Side-chain recognition between a nanobody and TsaE

The target was TsaE from Candidatus Lloydbacteria, possibly a single domain of the protein, which belongs to a family that helps add threonylcarbamoyl groups to tRNA. The site was a stretch of beta strands bordered by helix and loops, with aromatic, acidic and basic side chains close together. The binder was a 118-residue nanobody. All structures and binding effects described here were computed rather than measured.

Target sequence: MKDLAPHHESASVVALYGDLGSGKTTFVQAVAKALGVRATIISPTFVLERAYTLKDQPFARLLHIDCYRIEKSDEMCALNWDEKIRNPKNIIFVEWAERIEDTLPPNTVRIYFEHVDETMRRIAVKTPMTKNRNF

Starting nanobody: QVQLVESGGGLVQAGGSLRLSCAASRSDVNINTMGWYRQAPGKQRELVADIFSRGTTDYADSVKGRFTIARDNAKNTAYLQMNSLKPEDTAVYYCNAILLSGSVRVLWGQGTQVTVSS

Residues are numbered sequentially along each chain, not by an antibody scheme. Initially, the binder's CDR1 lay against target Tyr112 and Lys126, CDR2 reached from Glu101 to Met129, and CDR3 ran beside Tyr17 and the segment from Tyr112 to His115. Each mutant was made from the working design, the best so far, and compared with it. Substituted residues always belong to the binder.

The first mutant combined Val104 to Ile with Val106 to Ile in CDR3, and it ranked worse. Val104 had rested on target Tyr17, Gly18, Phe113 and Glu114 and made a backbone hydrogen bond with His115, while Val106 had lain against Glu114. The mutant could not be placed reliably on the target. One of the added methyl groups may have crowded the interface, and the starting design was kept.

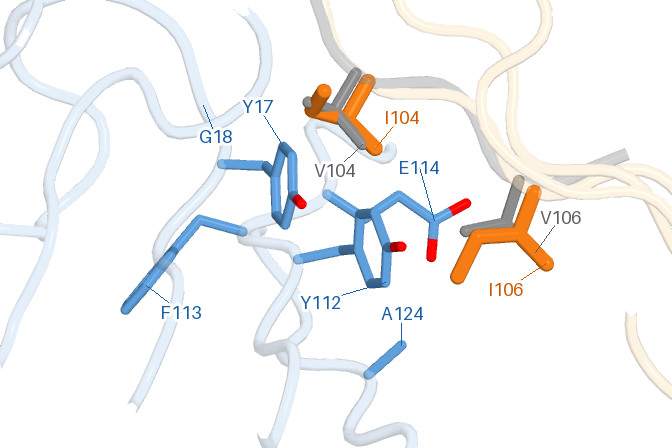
Val104 to Ile and Val106 to Ile near target Tyr17, Phe113 and Glu114, with old side chains gray, new ones orange and target residues blue. Here and below, any dashes link polar atoms that lie close in one sampled model; the text goes by what most predictions agree on, which may be fewer bonds.

With Thr56 to Leu in CDR2 and Val106 to Ile, computed binding went up. Leu56 reached target Pro106, where threonine had made no lasting contact. Ile106 extended beyond target Glu114 to Arg122, Ile123 and Ala124, and binder Arg105 formed a salt bridge with Glu114, although some contacts with His115 were lost. Wider nonpolar contact probably helped, which made position 104 the likelier problem in the previous mutant. This became the working design.

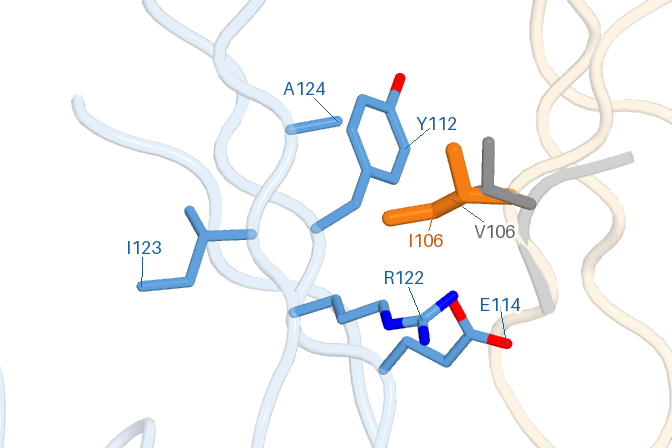
Val106 to Ile beside target Glu114, Arg122, Ile123 and Ala124.

Leu56 to Phe with Ile106 to Asp was computed to be strongly unfavorable. No dependable pose emerged. Aspartate would have replaced a well-packed hydrocarbon with a negative charge next to target Glu114, a plausible source of repulsion, though the larger ring at position 56 may also have contributed.

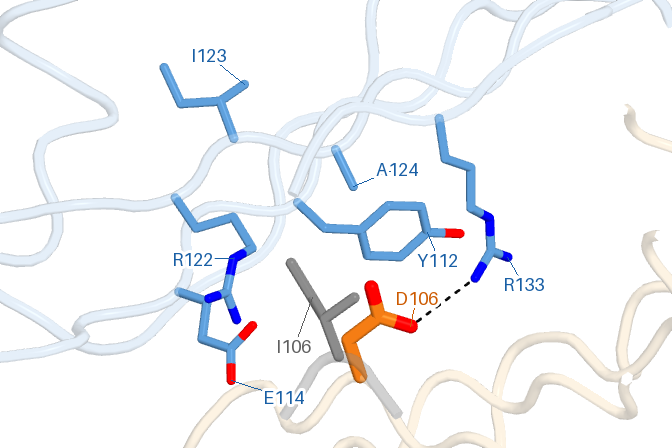
Ile106 to Asp near target Glu114, Arg122 and Ala124.

Asn32 to Gly in CDR1 and Phe52 to Gln in CDR2 decreased predicted affinity. Asn32 had touched and hydrogen-bonded to target Tyr112, and Phe52 had leaned on Arg110 and Lys126. The mutant's position was uncertain, but losing both a side chain beside the tyrosine and a flat ring against the long basic residues could explain the decline.

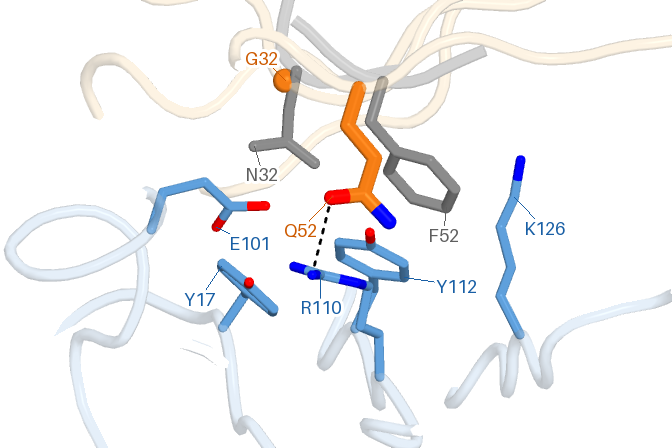
Asn32 to Gly and Phe52 to Gln near target Arg110, Tyr112 and Lys126.

Asp50 to Ala and Leu56 to Val, both in CDR2, were predicted to weaken binding greatly. Asp50 had formed a salt bridge with target Lys126, which alanine cannot do, and valine offered less reach toward Pro106. The missing charge seemed the likelier cause, although no trustworthy complex was available to support this.

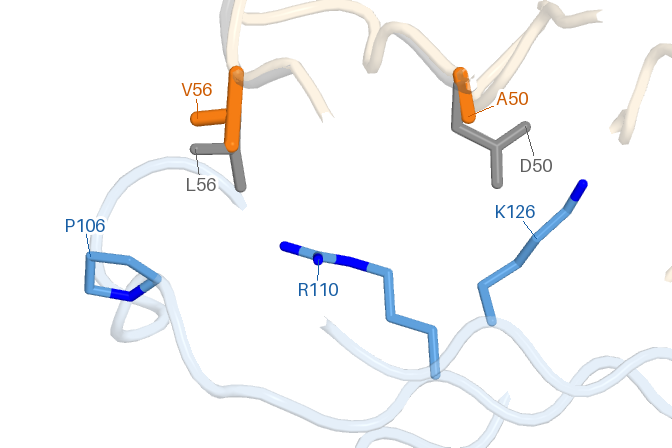
Asp50 to Ala and Leu56 to Val near target Pro106 and Lys126, with the mutant laid onto the earlier design's pose.

A mutant carrying Ile98 to Thr and Ile106 to Trp in CDR3 ranked far worse. Ile98 had rested on target Tyr112, and Ile106 had fitted between Glu114 and Ala124. Threonine offered the ring less nonpolar surface, and tryptophan may have been too bulky for its space. The modelled binding mode was too uncertain to separate these effects.

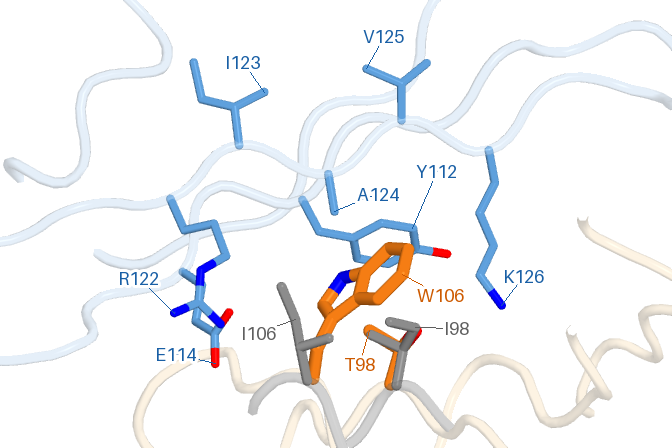
Ile98 to Thr and Ile106 to Trp near target Tyr112, Glu114 and Ala124.

Asn32 to Thr and Thr33 to Val, neighbors in CDR1, increased predicted affinity. Thr32 stayed against target Tyr112 but gave up the hydrogen bond. Val33 settled against Lys126, which threonine had only grazed. Exchanging a hydroxyl for a methyl probably suited the hydrocarbon stem of that lysine. Binder Leu56 lost its contact with target Pro106, yet the mutant became the working design.

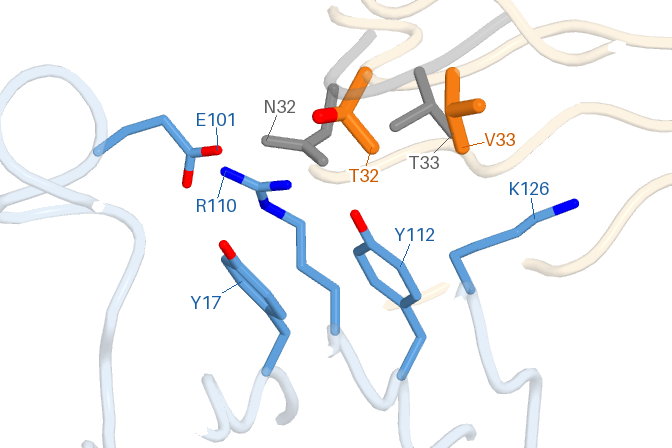
Asn32 to Thr and Thr33 to Val beside target Tyr112 and Lys126.

Computed binding went down with Leu56 to Tyr and Arg105 to Glu. Tyr56 reached target Pro128, whereas leucine had merely brushed Arg110. Position 105 in CDR3 remained at the fringe of target Glu114, but now carried the same charge. Repulsion may have outweighed the new ring contact.

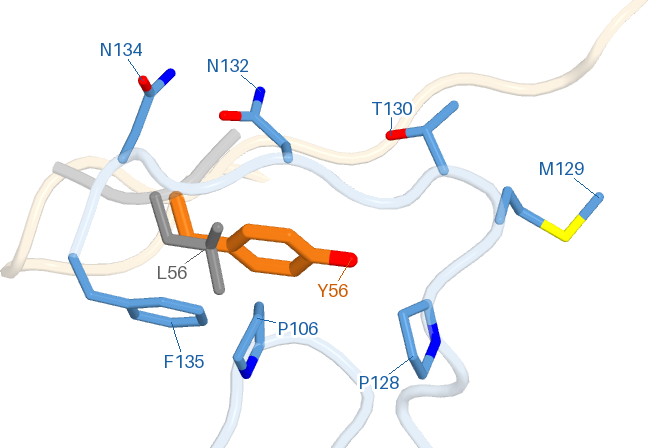
Leu56 to Tyr near target Pro106, Pro128 and Met129.

The pairing of Arg54 to Tyr in CDR2 with Val104 to Leu ranked much worse. Arg54 had lain against target Glu101, and Val104 against Tyr17, Tyr112, Phe113 and Glu114. No convincing pose was found. The mutant removed a positive charge beside an acid and enlarged a closely surrounded side chain, and either could have been costly.

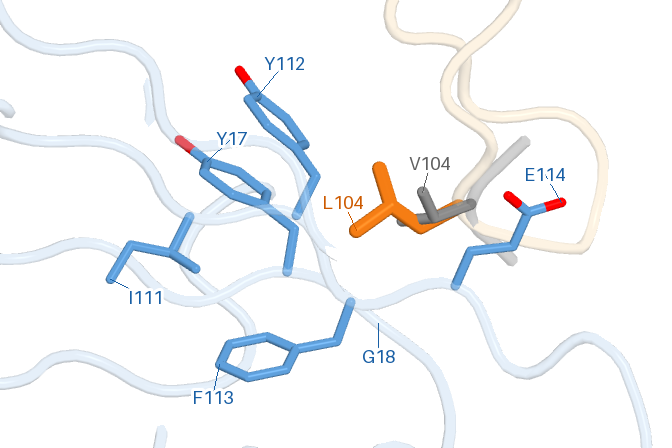
Val104 to Leu near target Tyr17, Tyr112 and Phe113, with the mutant laid onto the earlier design's pose.

Thr32 to His together with Phe52 to Tyr was predicted to strengthen binding. Threonine had touched only target Tyr112, but His32 contacted Tyr17, Glu101 and Tyr112 and hydrogen-bonded to the latter two. An imidazole offers both a flat face and polar nitrogens, apparently a good match for this mixed surface. Tyr52 stayed on target Arg110 but left Lys126, while binder Leu100 gained contact with target Tyr112. Both substitutions entered the working design.

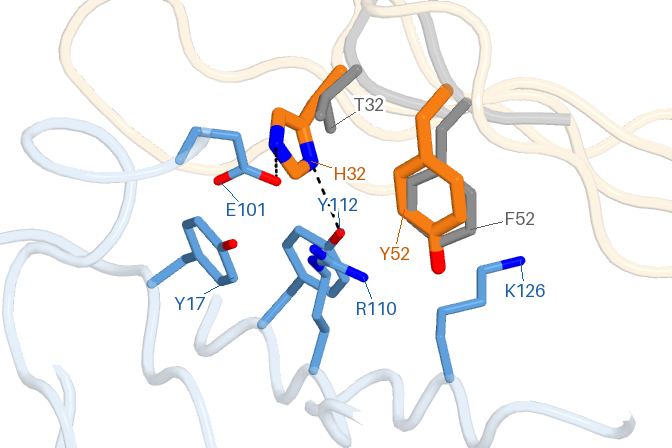
Thr32 to His and Phe52 to Tyr among target Tyr17, Glu101, Arg110 and Tyr112.

Predicted affinity decreased with Asp58 to Gly and Tyr59 to Leu in CDR2. Asp58 had contacted target Pro128 and Met129 and hydrogen-bonded to the Met129 backbone. Glycine scarcely reached that loop, and position 59 remained peripheral. Binder Asp50 also lost its salt bridge with target Lys126, suggesting that the disturbance spread along CDR2.

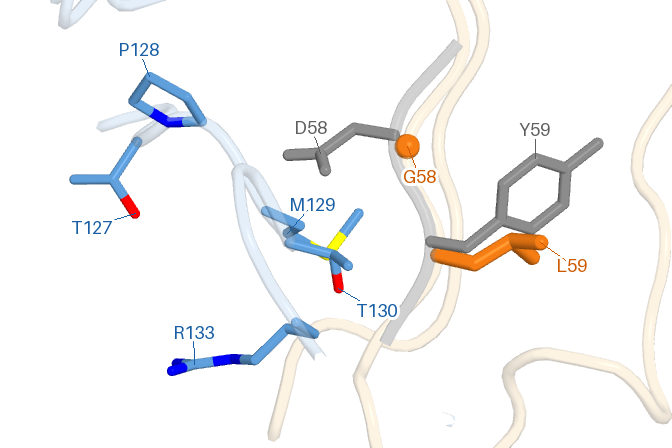
Asp58 to Gly and Tyr59 to Leu beside target Pro128, Met129 and Thr130.

Arg54 to Val with Val104 to Glu was computed to be highly unfavorable. Val54 all but lost the arginine's contacts with target Glu101 and Asp102. Glu104 left the aromatic residues that valine had touched and only skimmed target Glu114. New contacts, including a salt bridge from binder Arg105 to target Asp19, did not compensate. Both substitutions made the binder more negative beside acidic surface, a likely reason for the loss.

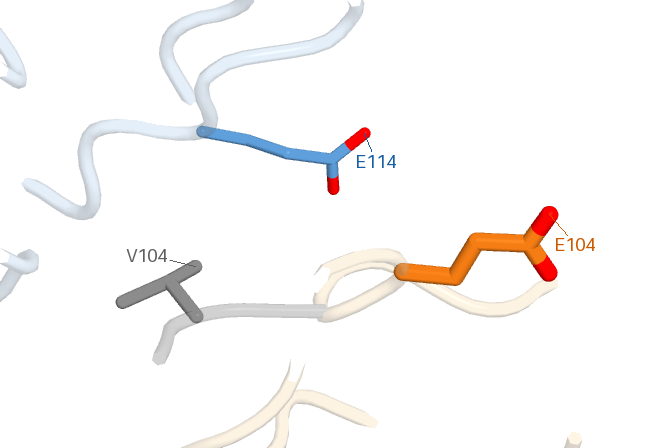
Val104 to Glu near target Glu114, with the old binder laid onto the new pose.

When Arg54 to Ser accompanied Asp58 to Gly, computed binding went down. The short serine hardly reached target Glu101, and glycine again gave up the hold on Pro128 and Met129. Binder Asp50 also lost its packing against target Lys126. CDR2 thus appeared to have loosened at both ends.

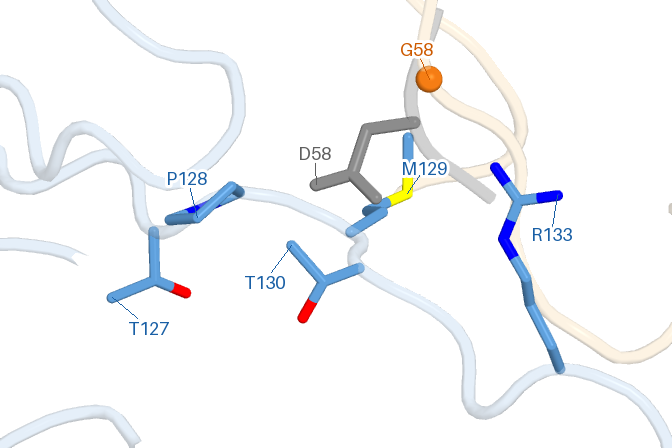
Asp58 to Gly beside target Pro128 and Met129.

Asp50 to His with Asp58 to Gly ranked far worse. The acidic partners of target Lys126 and the Met129 backbone were both gone, and the complex could not be modelled with confidence. Since the other mutants containing Gly58 had declined less, the comparison suggested a substantial role for the Asp50 salt bridge.

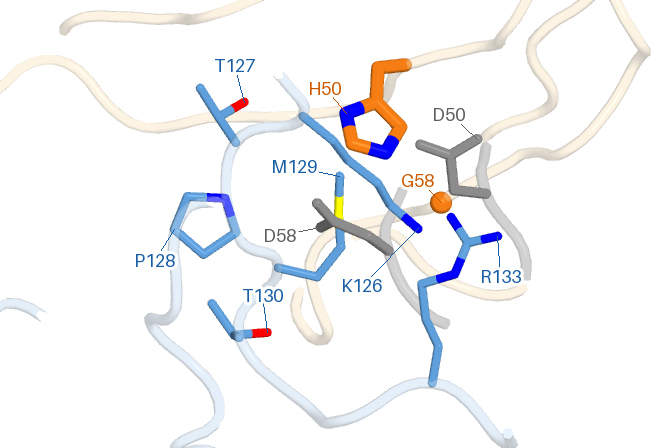
Asp50 to His and Asp58 to Gly near target Lys126, Pro128 and Met129.

His32 to Asn and Val104 to Met were predicted to weaken binding. Asn32 preserved the hydrogen bonds to target Glu101 and Tyr112 but lost the packing against Tyr17 and Glu101. Met104 also left target Tyr17, touching Gly18 and bonding to Asp19 through its own backbone, while binder Leu100 came away from target Tyr112. Fit against the tyrosines seemed to matter more than added hydrogen bonding.

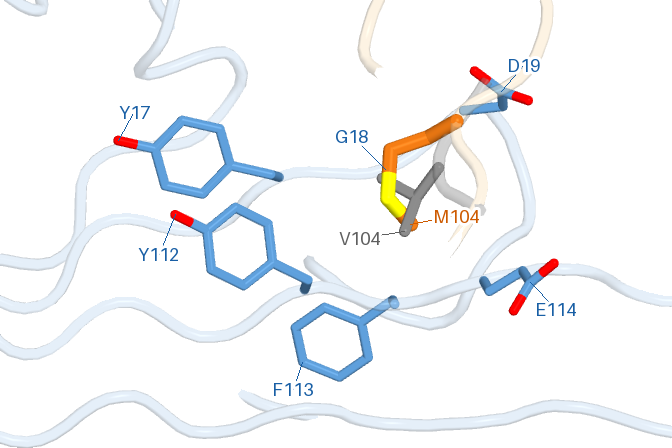
Val104 to Met near target Tyr17, Gly18, Asp19 and Tyr112.

Leu100 to Tyr and Ile106 to Trp lowered predicted affinity sharply. Leu100 had lain against target Tyr17 and Tyr112. Ile106 had combined its side-chain packing with hydrogen bonds from its backbone to target Glu114 and Arg122. The larger rings may not have fitted these spaces, though the lack of a reliable pose left this unconfirmed.

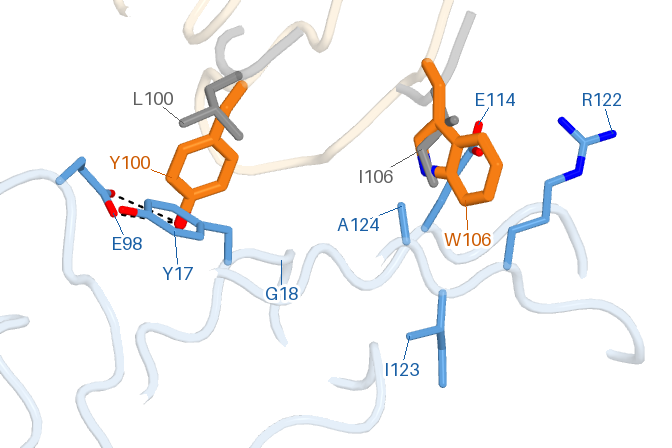
Leu100 to Tyr and Ile106 to Trp near target Tyr17, Glu114 and Ala124.

With Ile98 to Phe and Leu100 to Thr, computed binding fell steeply. Phe98 extended beyond target Tyr112 to Ala124 and Lys126, but Thr100 no longer reached Tyr17. Binder Asn96 lost a hydrogen bond to target Lys126, Val104 left Tyr112, and Ile106 lost its bond to Arg122. Although contacts with target His115 returned, CDR3 appeared to have shifted into a poorer fit.

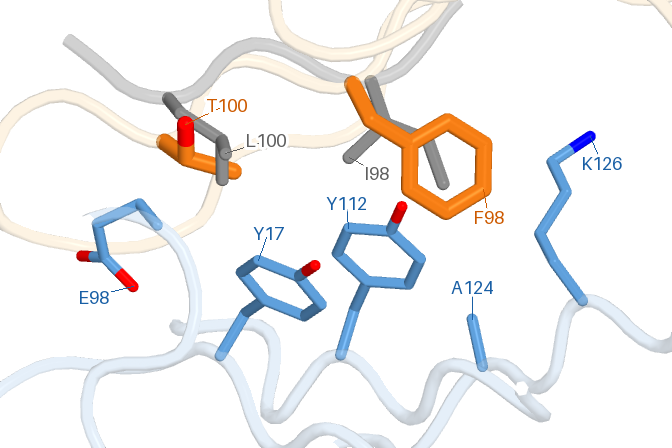
Ile98 to Phe and Leu100 to Thr near target Tyr17, Tyr112 and Lys126.

Thr57 to Arg in CDR2 with Gly102 to Pro in CDR3 left predicted affinity essentially unchanged. Neither residue at position 57 engaged the target consistently, and position 102 only brushed target Asp19 before and after. Both probably lay too far out to matter, and the working design was retained.

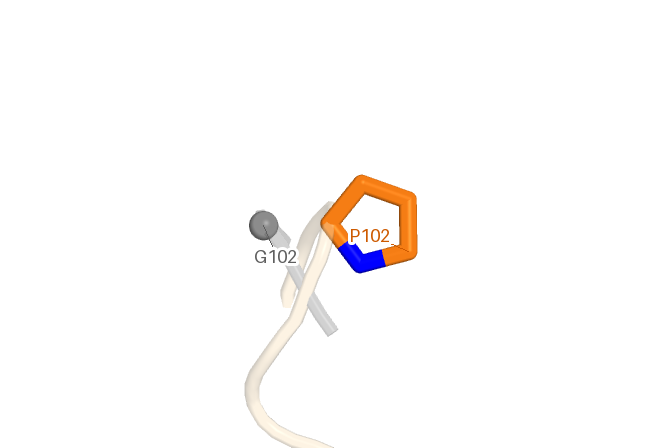
Gly102 to Pro, with no target residue close enough to be drawn.

The best design overall carried Asn32 to His, Thr33 to Val, Phe52 to Tyr, Thr56 to Leu and Val106 to Ile. It ranked far better than the starting nanobody, and its interface was predicted with moderate confidence.

Final nanobody: QVQLVESGGGLVQAGGSLRLSCAASRSDVNIHVMGWYRQAPGKQRELVADIYSRGLTDYADSVKGRFTIARDNAKNTAYLQMNSLKPEDTAVYYCNAILLSGSVRILWGQGTQVTVSS

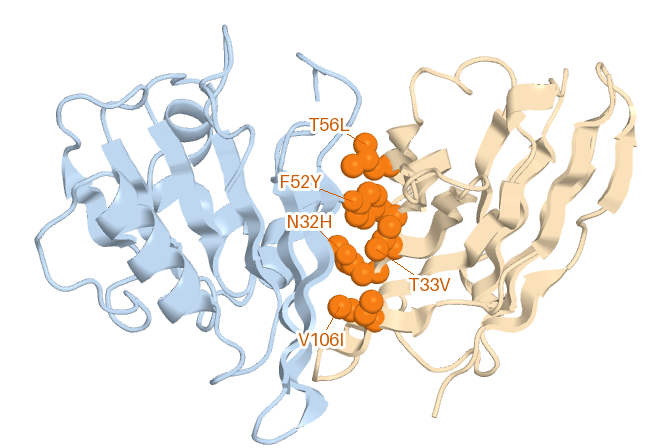
The whole final complex, with the target pale blue, the binder pale orange and side chains that differ from the start as orange spheres.

Because substitutions came in pairs, individual preferences remained inferences. Around target Tyr17 and Tyr112, the predictions favored histidine at binder position 32, able both to pack and to hydrogen-bond, and the aliphatic residues Ile98, Leu100 and Val104. Isoleucine at 106 suited the space between target Glu114 and Ala124. Target Lys126 was best served by the charge of binder Asp50, the nonpolar surface of Val33, and hydrogen bonds from Tyr37 and Asn96. Along the rest of CDR2, the predictions favored an aromatic ring at 52 against target Arg110, a long positive side chain at 54 beside Glu101 and Asp102, and aspartate at 58 against the Met129 backbone.

The predictions disfavored mutants that enlarged Val104, put large rings at 98, 100 or 106, shortened Ile98 or Leu100 to threonine, placed acids at 104 to 106 near target Glu114, or removed Asp50, Arg54 or Asp58. Overall, they favored closely fitting side chains over the target's strands, with complementary charges around them.